Designing an antibody Fv against the TRAM domain of RimO

How does a protein grip a surface made largely of charged and polar loops? The target, the TRAM domain of ribosomal protein uS12 methylthiotransferase RimO from Aliarcobacter butzleri, presents many carboxylates and amides among scattered aromatic and aliphatic side chains. A binder must cover the greasy patches while replacing the water it strips from the polar groups. Every structure and binding outcome here is computed, and none is measured.

Target sequence: ESEVGKTFEVYIDGESEEHEYLLSARKTIWAPSIDGEIYINDNELSEGEQIKFGQIYTVKITELVGDKLLATVIK

Starting design: VH: EVQLVESGGGLVQPGGSLRLSCAASGFTYSKLLMHWVRQAPGKGLEWVAYIRSGGSTTYYADSVKGRFTISADTSKNTAYLQMNSLRAEDTAVYYCARGLASNQYGYFAYWGQGTLVTVSS VL: DIQMTQSPSSLSASVGDRVTITCRASQSIDDDLAWYQQKPGKAPKLLIYSASYLRSGVPSRFSGSRSGTDFTLTISSLQPEDFATYYCQQYDKYPLTFGQGTKVEIK

Structure prediction before any mutation:
């Protein structure tokens, strides 16, 4: 998938329905060909920084697994 | 389904050592991260240590710094707590616990059943 | 270190009562507060995170709120299975710290 390694601004919506131990995110800019589900499974935030739901973060796509994108919050 | 299982507890004399293990299963796509939280008999909860996958980020409570070492083997989805120079006040049930991998939040959605460590002559 | 002062240390209540437990942080912790329920011989169970977000599967009679550094866990109508010890915990800064607990007993 050409998306691996790219960064995007996303809204982080909350716990994923399928994997409640991951966060679910969606891109802030509508893109008809790439609006797949993004799962957040890591972050590079500083000590004490917490992810707040409904806020915008910069993420880096690290992996495609099936039809899902795994991403790391880099801010 | 997700599961955390602690092992390695037992009776040890003051000054002795024990190694606790925490095996994680069912956390598909999640990076390995783990906290240890302990509870002395009849007392409240005390956070002990934290590790993120890869080992580059660790934190310790002041009460255990220099004596305890947290580590992880990502190929086994297992975290360890090496406890050296044990003292009577280290007697507790030790839980491994974790939150969400994606934000390294320090709240604990998942807990093991605990393993008892008794430090006594 | 951030101290979490929980009150009361114990309370007695009857089934159907409204129960309120409070927790005060020694400094600002934003909304980075969790509430746990623990029954004897069991691991704690997460009830509330981010001060007011109910963990999936937790009954809606549990709720959390924040006013500054004061945090409240409320059980709107106490049930027999709710007799337990409750802990608050901040996760704003390391070291992570817990309140001393509130034991809820049958009156």
């Amino acid at each position: 998938e050409s998306e691996v390694g790219k960064t995007f601004e996303v809204y982080i919506d909350g716990e994923s329905e399928e994997h409640e131990y991951l966060l679910s995110a969606r891109k802030t800019i509508w893109a008809p060909s790439i609006d797949g589900e993004i799962y957040i499974n890591d972050n590079e935030l500083s000590e004490g920084e917490q992810i707040k739901f409904g806020q915008i973060y910069t993420v880096k796509i690290t992996e495609l697994v099936g039809d899902k994108l795994l991403a790391t919050v880099i801010k | 389904e997700v599961q955390l299982v602690e092992s390695g507890g037992g009776l040890v004399q003051p000054g002795g050592s024990l190694r606790l293990s925490c095996a994680a299963s069912g956390f598909t796509y999640s990076k390995l991260l783990m906290h240890w939280v302990r509870q002395a008999p009849g007392k409240g909860l005390e956070w002990v240590a934290y590790i993120r996958s890869g080992g580059s980020t660790t934190y310790y409570a002041d009460s255990v710094k220099g004596r305890f070492t947290i580590s992880a083997d990502t190929s086994k989805n297992t975290a360890y707590l090496q406890m050296n120079s044990l003292r009577a006040e280290d007697t507790a049930v030790y839980y491994c616990a974790r939150g969400l991998a994606s934000n390294q939040y320090g709240y604990f959605a998942y807990w093991g059943q605990g393993t008892l460590v008794t430090v006594s002559s | 270190d951030i101290q979490m002062t929980q009150s009361p240390s114990s309370l007695s209540a009857s089934v159907g009562d409204r129960v309120t437990i409070t927790c005060r942080a020694s400094q600002s912790i934003d909304d980075d507060l969790a509430w746990y329920q623990q029954k004897p011989g069991k691991a704690p169970k997460l009830l509330i995170y981010s001060a007011s977000y109910l963990r999936s599967g937790v009954p809606s009679r549990f709720s959390g709120s924040r006013s500054g550094t004061d945090f409240t866990l409320t059980i709107s109508s106490l049930q027999p299975e709710d007799f337990a010890t409750y802990y608050c915990q901040q996760y704003d800064k390391y070291p992570l710290t817990f309140g001393q607990g509130t034991k809820v007993e049958i009156k």

Numbering runs sequentially along each chain, without a standard antibody scheme. Binder residues are marked heavy or light, and all others belong to the target. Each mutant is built on and compared with the working design, the best predicted so far.

1. Light D92N leaves predicted affinity about the same. Both side chains merely graze target G48 from CDR-L3, so this charge seems to matter little in the starting pose. The swap is not kept.

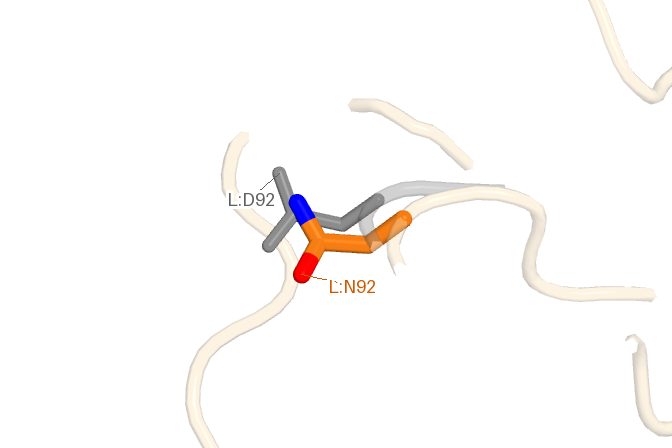
Light D92N, with no target residue near enough to draw; close-ups show the old side chain in gray, the new in orange and target residues in blue. Here and below, any dashes link polar atoms that lie close in one sampled model; the discussion ignores those that don't recur across predictions.

2. Light Y49W is predicted to be harmless, though no improvement. This framework tyrosine lies against target E15 and F53 and hydrogen-bonds to E15. Tryptophan keeps only the F53 contact, but heavy Y107 now bonds to E15, which may compensate. The tyrosine stays.

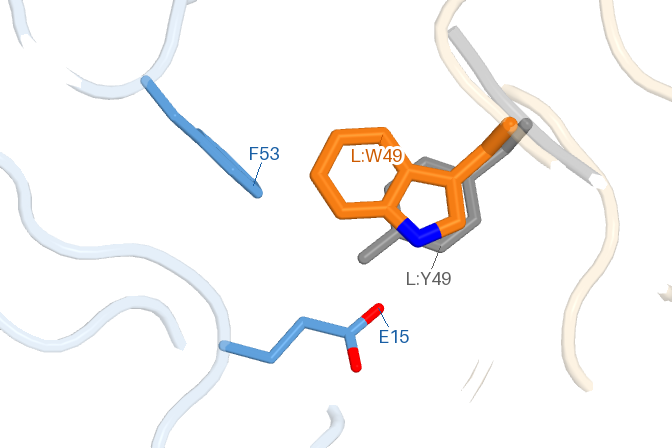
Light Y49W with target E15 and F53.

3. Heavy G26T with light S56G gives a poorer predicted binder. Originally the backbone of heavy G26, in CDR-H1, hydrogen-bonds to target Y21, while light S56 brushes E20 from CDR-L2. The mutant yields no reliable pose. Threonine may not tolerate a backbone shape open to glycine, but the two swaps cannot be separated.

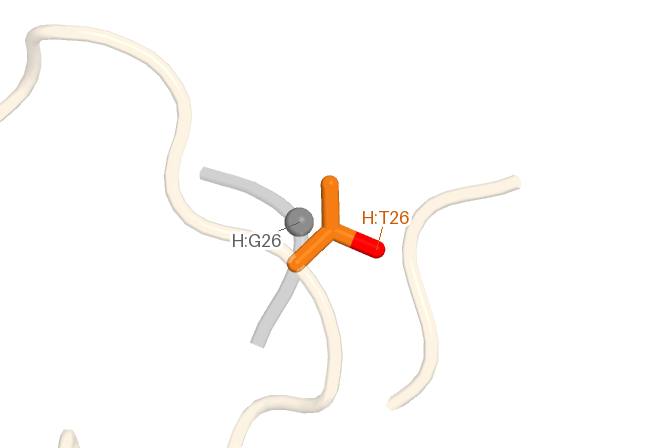
Heavy G26T, with no target residue close enough to show.

4. For heavy Y29H with heavy Y105D, the predicted effect is negative. Heavy Y29, in CDR-H1, covers target H19, L22, V65 and L70, and its backbone bonds to N41. Heavy Y105, in CDR-H3, rests on Q50 and I51 and bonds to the I51 backbone. The mutant cannot be placed with confidence. Smaller, more polar side chains plausibly cover these surfaces less well, though either swap could be responsible.

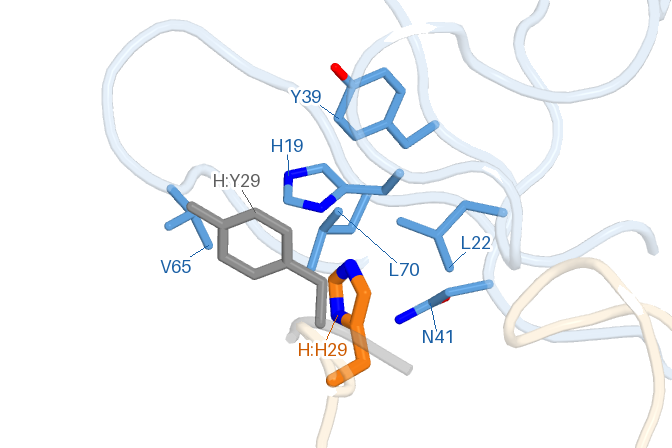
Heavy Y29H laid onto the earlier design's pose, with target H19, L22, Y39, N41, V65 and L70.

5. Heavy S30K with heavy S102P is predicted to destabilize the complex. Heavy S30 touches target Y21. Heavy S102, in CDR-H3, nestles against L23, I40 and N41, bonding to the I40 backbone and, through its own backbone, to N43. No dependable pose emerges for the mutant. Proline lacks both a hydroxyl and a backbone NH, and lysine may crowd Y21, but neither is tested alone.

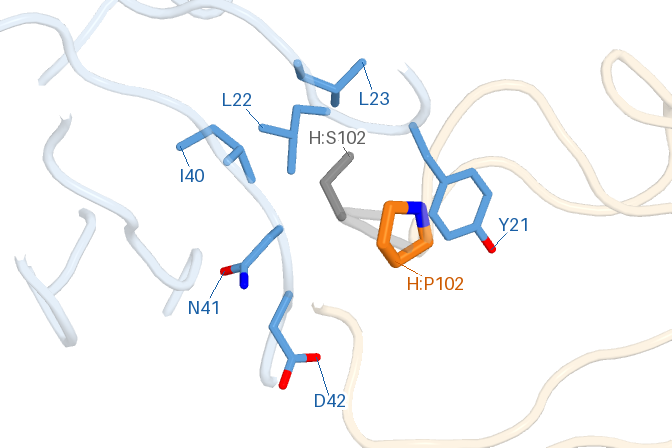
Heavy S102P with target Y21, L22, L23, I40, N41 and D42.

6. With heavy Y110M, predicted affinity falls. The tyrosine, at the end of CDR-H3, lies against target E20 and Y21 and hydrogen-bonds to E20. Methionine reaches only Y21, and the bonds from heavy G26 to Y21 and light Y49 to E15 also disappear. A ring bearing a hydrogen-bond donor seems better suited to this pairing of carboxylate and aromatic.

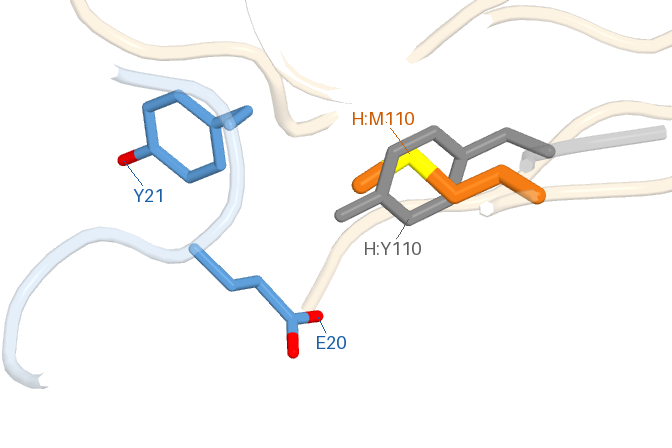
Heavy Y110M with target E20 and Y21.

7. Heavy L33D is predicted to stabilize the complex. The CDR-H1 leucine has no lasting target contact, whereas aspartate hydrogen-bonds to target Y21. Heavy R98 also bonds to Y21, and heavy K31 forms a salt bridge with D42, while the backbones of heavy G26 and T28 release Y21. The likely gain is a better polar setting for that tyrosine, whose hydroxyl is a natural partner for a carboxylate. This mutant becomes the working design.

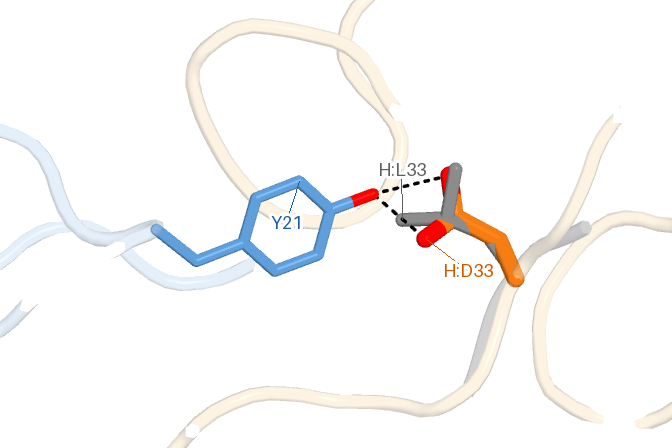
Heavy L33D with target Y21.

8. Heavy Y29Q is predicted to be harmful. In the working design the tyrosine spreads over target H19, L22, V65, K68 and L70, with a backbone bond to N41. Glutamine gives these up and only skims Y21, and the salt bridge from heavy R52 to D42 is lost too. In keeping with mutant 4, this largely nonpolar patch appears to need a broad ring.

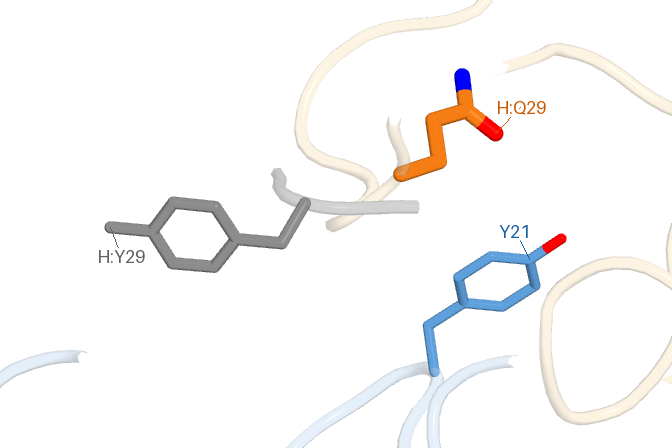
Heavy Y29Q and target Y21, with the old binder laid onto the new pose.

9. Light S52D makes no appreciable difference to predicted affinity. Neither residue at this CDR-L2 position has a persistent target contact, so the added charge has no evident partner. The serine stays.

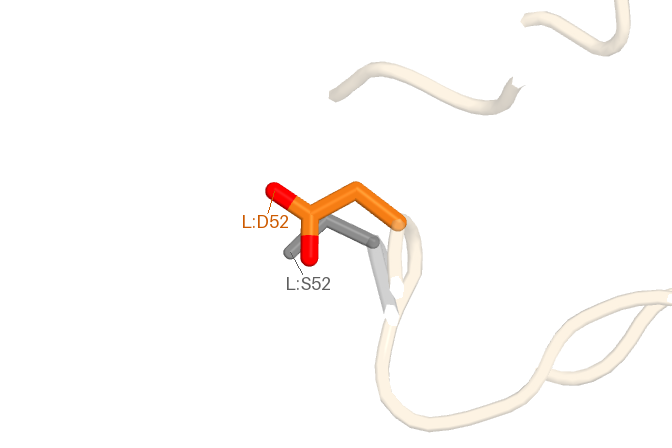
Light S52D, with no target residue within drawing range.

10. Heavy R52E with heavy Y59F makes a far poorer predicted binder. In CDR-H2, the arginine forms a salt bridge with target D42 and bonds to the N43 backbone, while glutamate holds no contact. Phenylalanine still leans on E47 but loses the tyrosine's hydrogen bond to it. Both swaps remove donors facing acidic loops, and the charge reversal may add repulsion. Their shares of the loss are unknown.

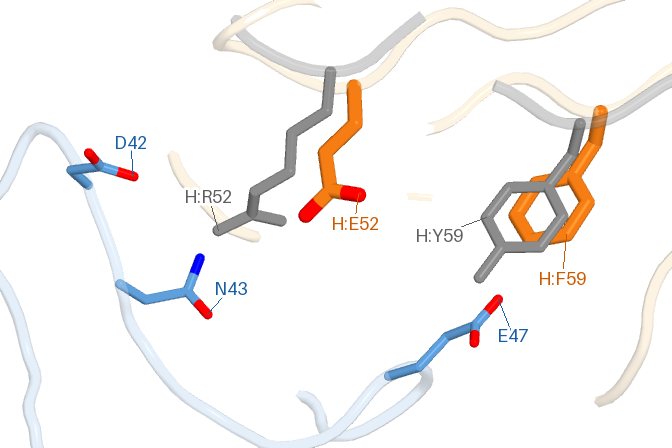
Heavy R52E and Y59F with target D42, N43 and E47.

11. The predicted effect of light Y94W is neutral. This CDR-L3 tyrosine has no regular target contact in the working design. Tryptophan reaches target E47, and heavy Y105 gains a bond to the G48 backbone, yet these additions bring no clear benefit. The working design is unchanged.

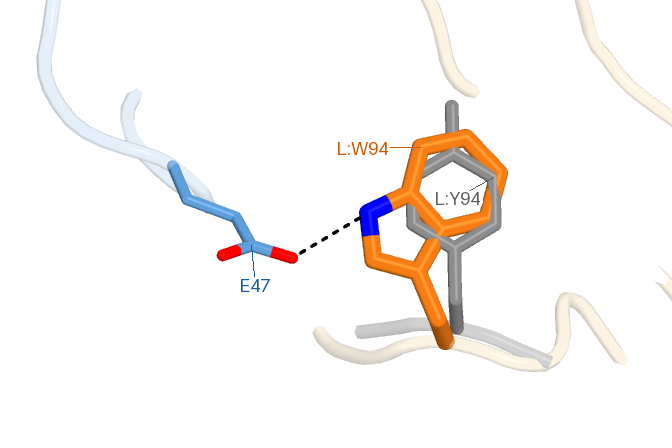
Light Y94W with target E47.

12. When heavy Y110F is combined with light Y49F, predicted affinity falls. Both rings keep their packing, heavy F110 on target E20 and Y21 and light F49 on F53. However, the hydrogen bond from heavy 110 to E20 is gone, as are those from heavy D33 and R98 to Y21. The missing hydroxyls may help organize this polar network, though the pair does not show which matters more.

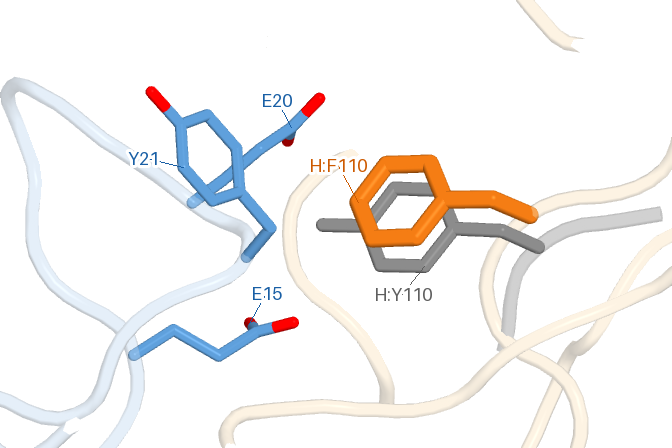
Heavy Y110F with target E15, E20 and Y21.

13. Light Y91D with light Y94W gives a better predicted binder. In CDR-L3, light Y91 rests against target Q50, whereas the aspartate hydrogen-bonds to it through the backbone. Light 94 has no stable contact before or after. Nearby, heavy Q104 gains bonds to Q50 and the I51 backbone, and heavy Y105 to the G48 backbone, although heavy S102 loosens from Y21. Since light Y94W alone is neutral, light Y91D probably drives the gain, alone or with it, perhaps by making room for polar contacts around Q50. Both swaps enter the working design.

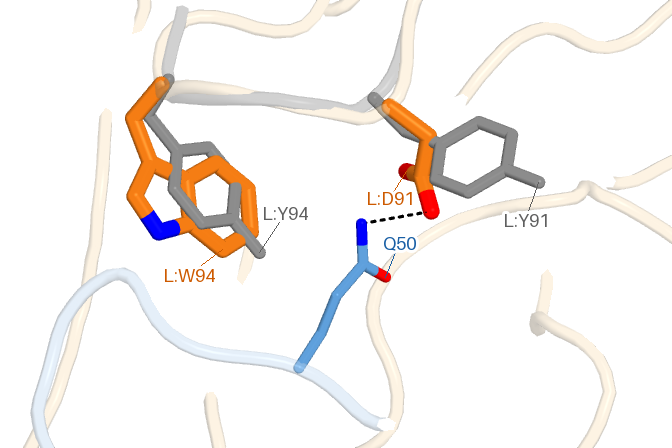
Light Y91D and Y94W with target Q50, the old binder laid onto the new pose.

14. Heavy S102M with heavy Y110V has a negative predicted effect. Methionine presses against target N41 and D42, which the serine now only brushes, but heavy K31 loses its salt bridge with D42. Valine abandons all the tyrosine's packing and hydrogen bonds at E20 and Y21. That loss fits the other swaps at heavy 110, although methionine may contribute.

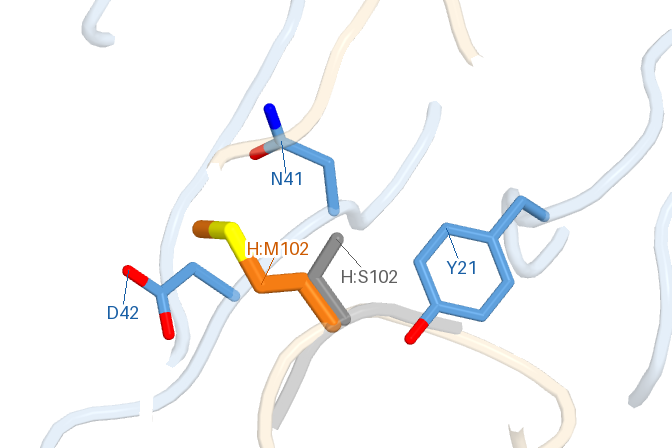
Heavy S102M with target Y21, N41 and D42.

15. Heavy L100F is predicted to destabilize the complex. The CDR-H3 leucine fits among target E15, L23 and F53, with a backbone-to-backbone bond to L22. Phenylalanine retains only E15 and F53, and heavy Q104 loses its bond to Q50. The larger, flat ring probably shifts the loop from a position that suits branched leucine.

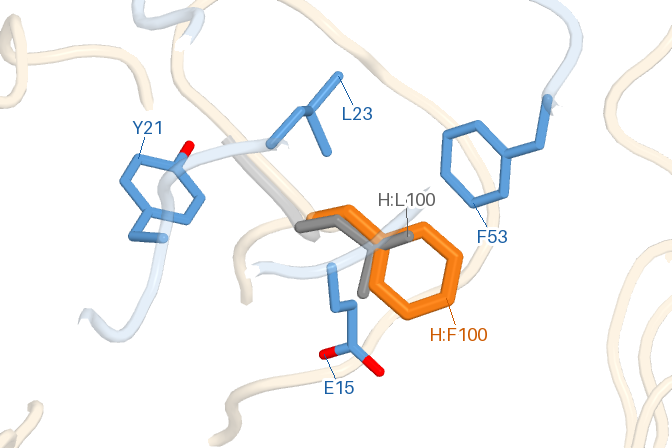
Heavy L100F with target E15, Y21, L23 and F53.

16. With heavy Y107P, predicted affinity rises. The tyrosine contacts target F53, while proline has no sustained contact, so the position's own interactions do not explain the gain. Elsewhere in CDR-H3, the backbones of heavy A101 and Y105 gain bonds to Y21 and Q50 respectively, and heavy Q104 settles against Q50. Proline may hold the loop in a favorable shape. This mutant becomes the working design.

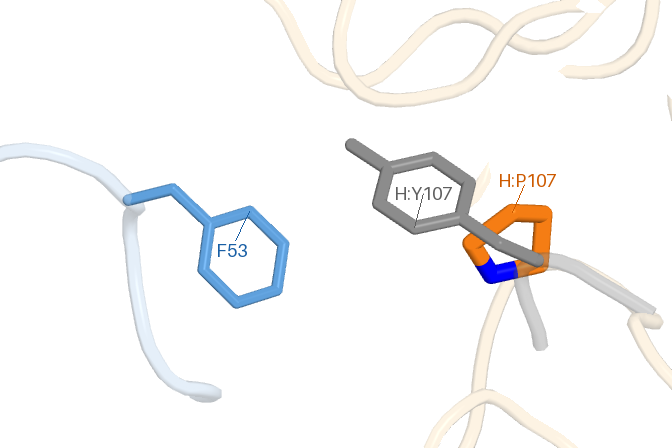
Heavy Y107P with target F53.

17. Light Y49F is predicted to be harmful. The tyrosine now lies against target G14, E15 and F53 and bonds to the E15 backbone. Phenylalanine keeps only F53, and bonds from heavy K31 to D42, heavy A101 to Y21 and heavy Q104 to Q50 are lost. The hydroxyl appears to anchor this edge. Tryptophan is tolerated in mutant 2, but there heavy Y107, since replaced, supplies a bond to E15.

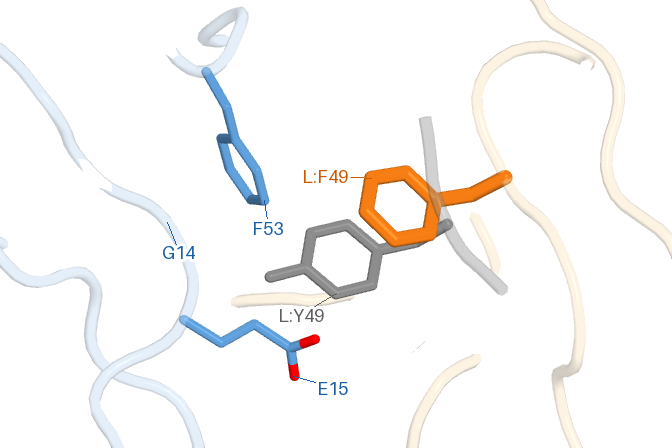
Light Y49F with target G14, E15 and F53.

The best design overall is mutant 16, carrying heavy L33D and Y107P with light Y91D and Y94W. It is a far better predicted binder than the start, and its interface is modelled with confidence.

Final design: VH: EVQLVESGGGLVQPGGSLRLSCAASGFTYSKLDMHWVRQAPGKGLEWVAYIRSGGSTTYYADSVKGRFTISADTSKNTAYLQMNSLRAEDTAVYYCARGLASNQYGPFAYWGQGTLVTVSS VL: DIQMTQSPSSLSASVGDRVTITCRASQSIDDDLAWYQQKPGKAPKLLIYSASYLRSGVPSRFSGSRSGTDFTLTISSLQPEDFATYYCQQDDKWPLTFGQGTKVEIK

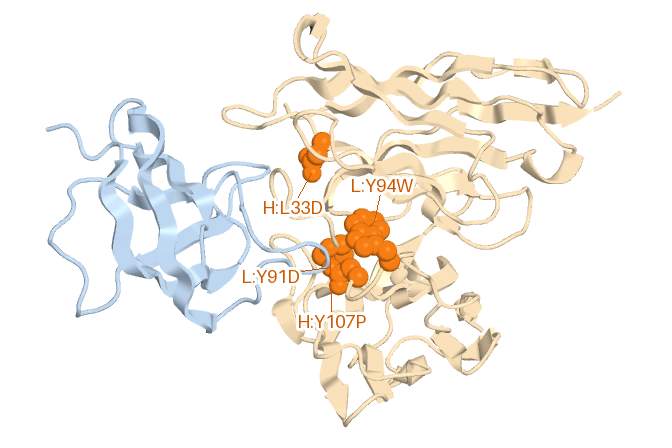
The whole final complex, with the target pale blue, the binder pale orange and side chains that differ from the start as orange spheres.

What does this target want from a binder? The predictions favor polar partners around target E20 and Y21, supplied by aspartate at heavy 33, arginine at heavy 98 and tyrosine at heavy 110. They favor a broad aromatic at heavy 29 over L22, V65 and L70, leucine at heavy 100 beside E15 and F53, and tyrosine at light 49 to cover F53 while bonding to E15. Around Q50, the preferred arrangement combines a small polar residue at light 91 with hydrogen bonds from CDR-H3, apparently helped by proline at heavy 107.

In the final model, heavy K31, R52 and Y59 offer donors to the acidic stretch from target D42 to E47, while light D30, D32 and D92 pair with K52. The predictions argue against removing those donors or putting an acid near D42, shrinking the ring at heavy 29, enlarging heavy 100, and replacing the tyrosines at heavy 110 and light 49 with side chains that cannot donate a hydrogen bond.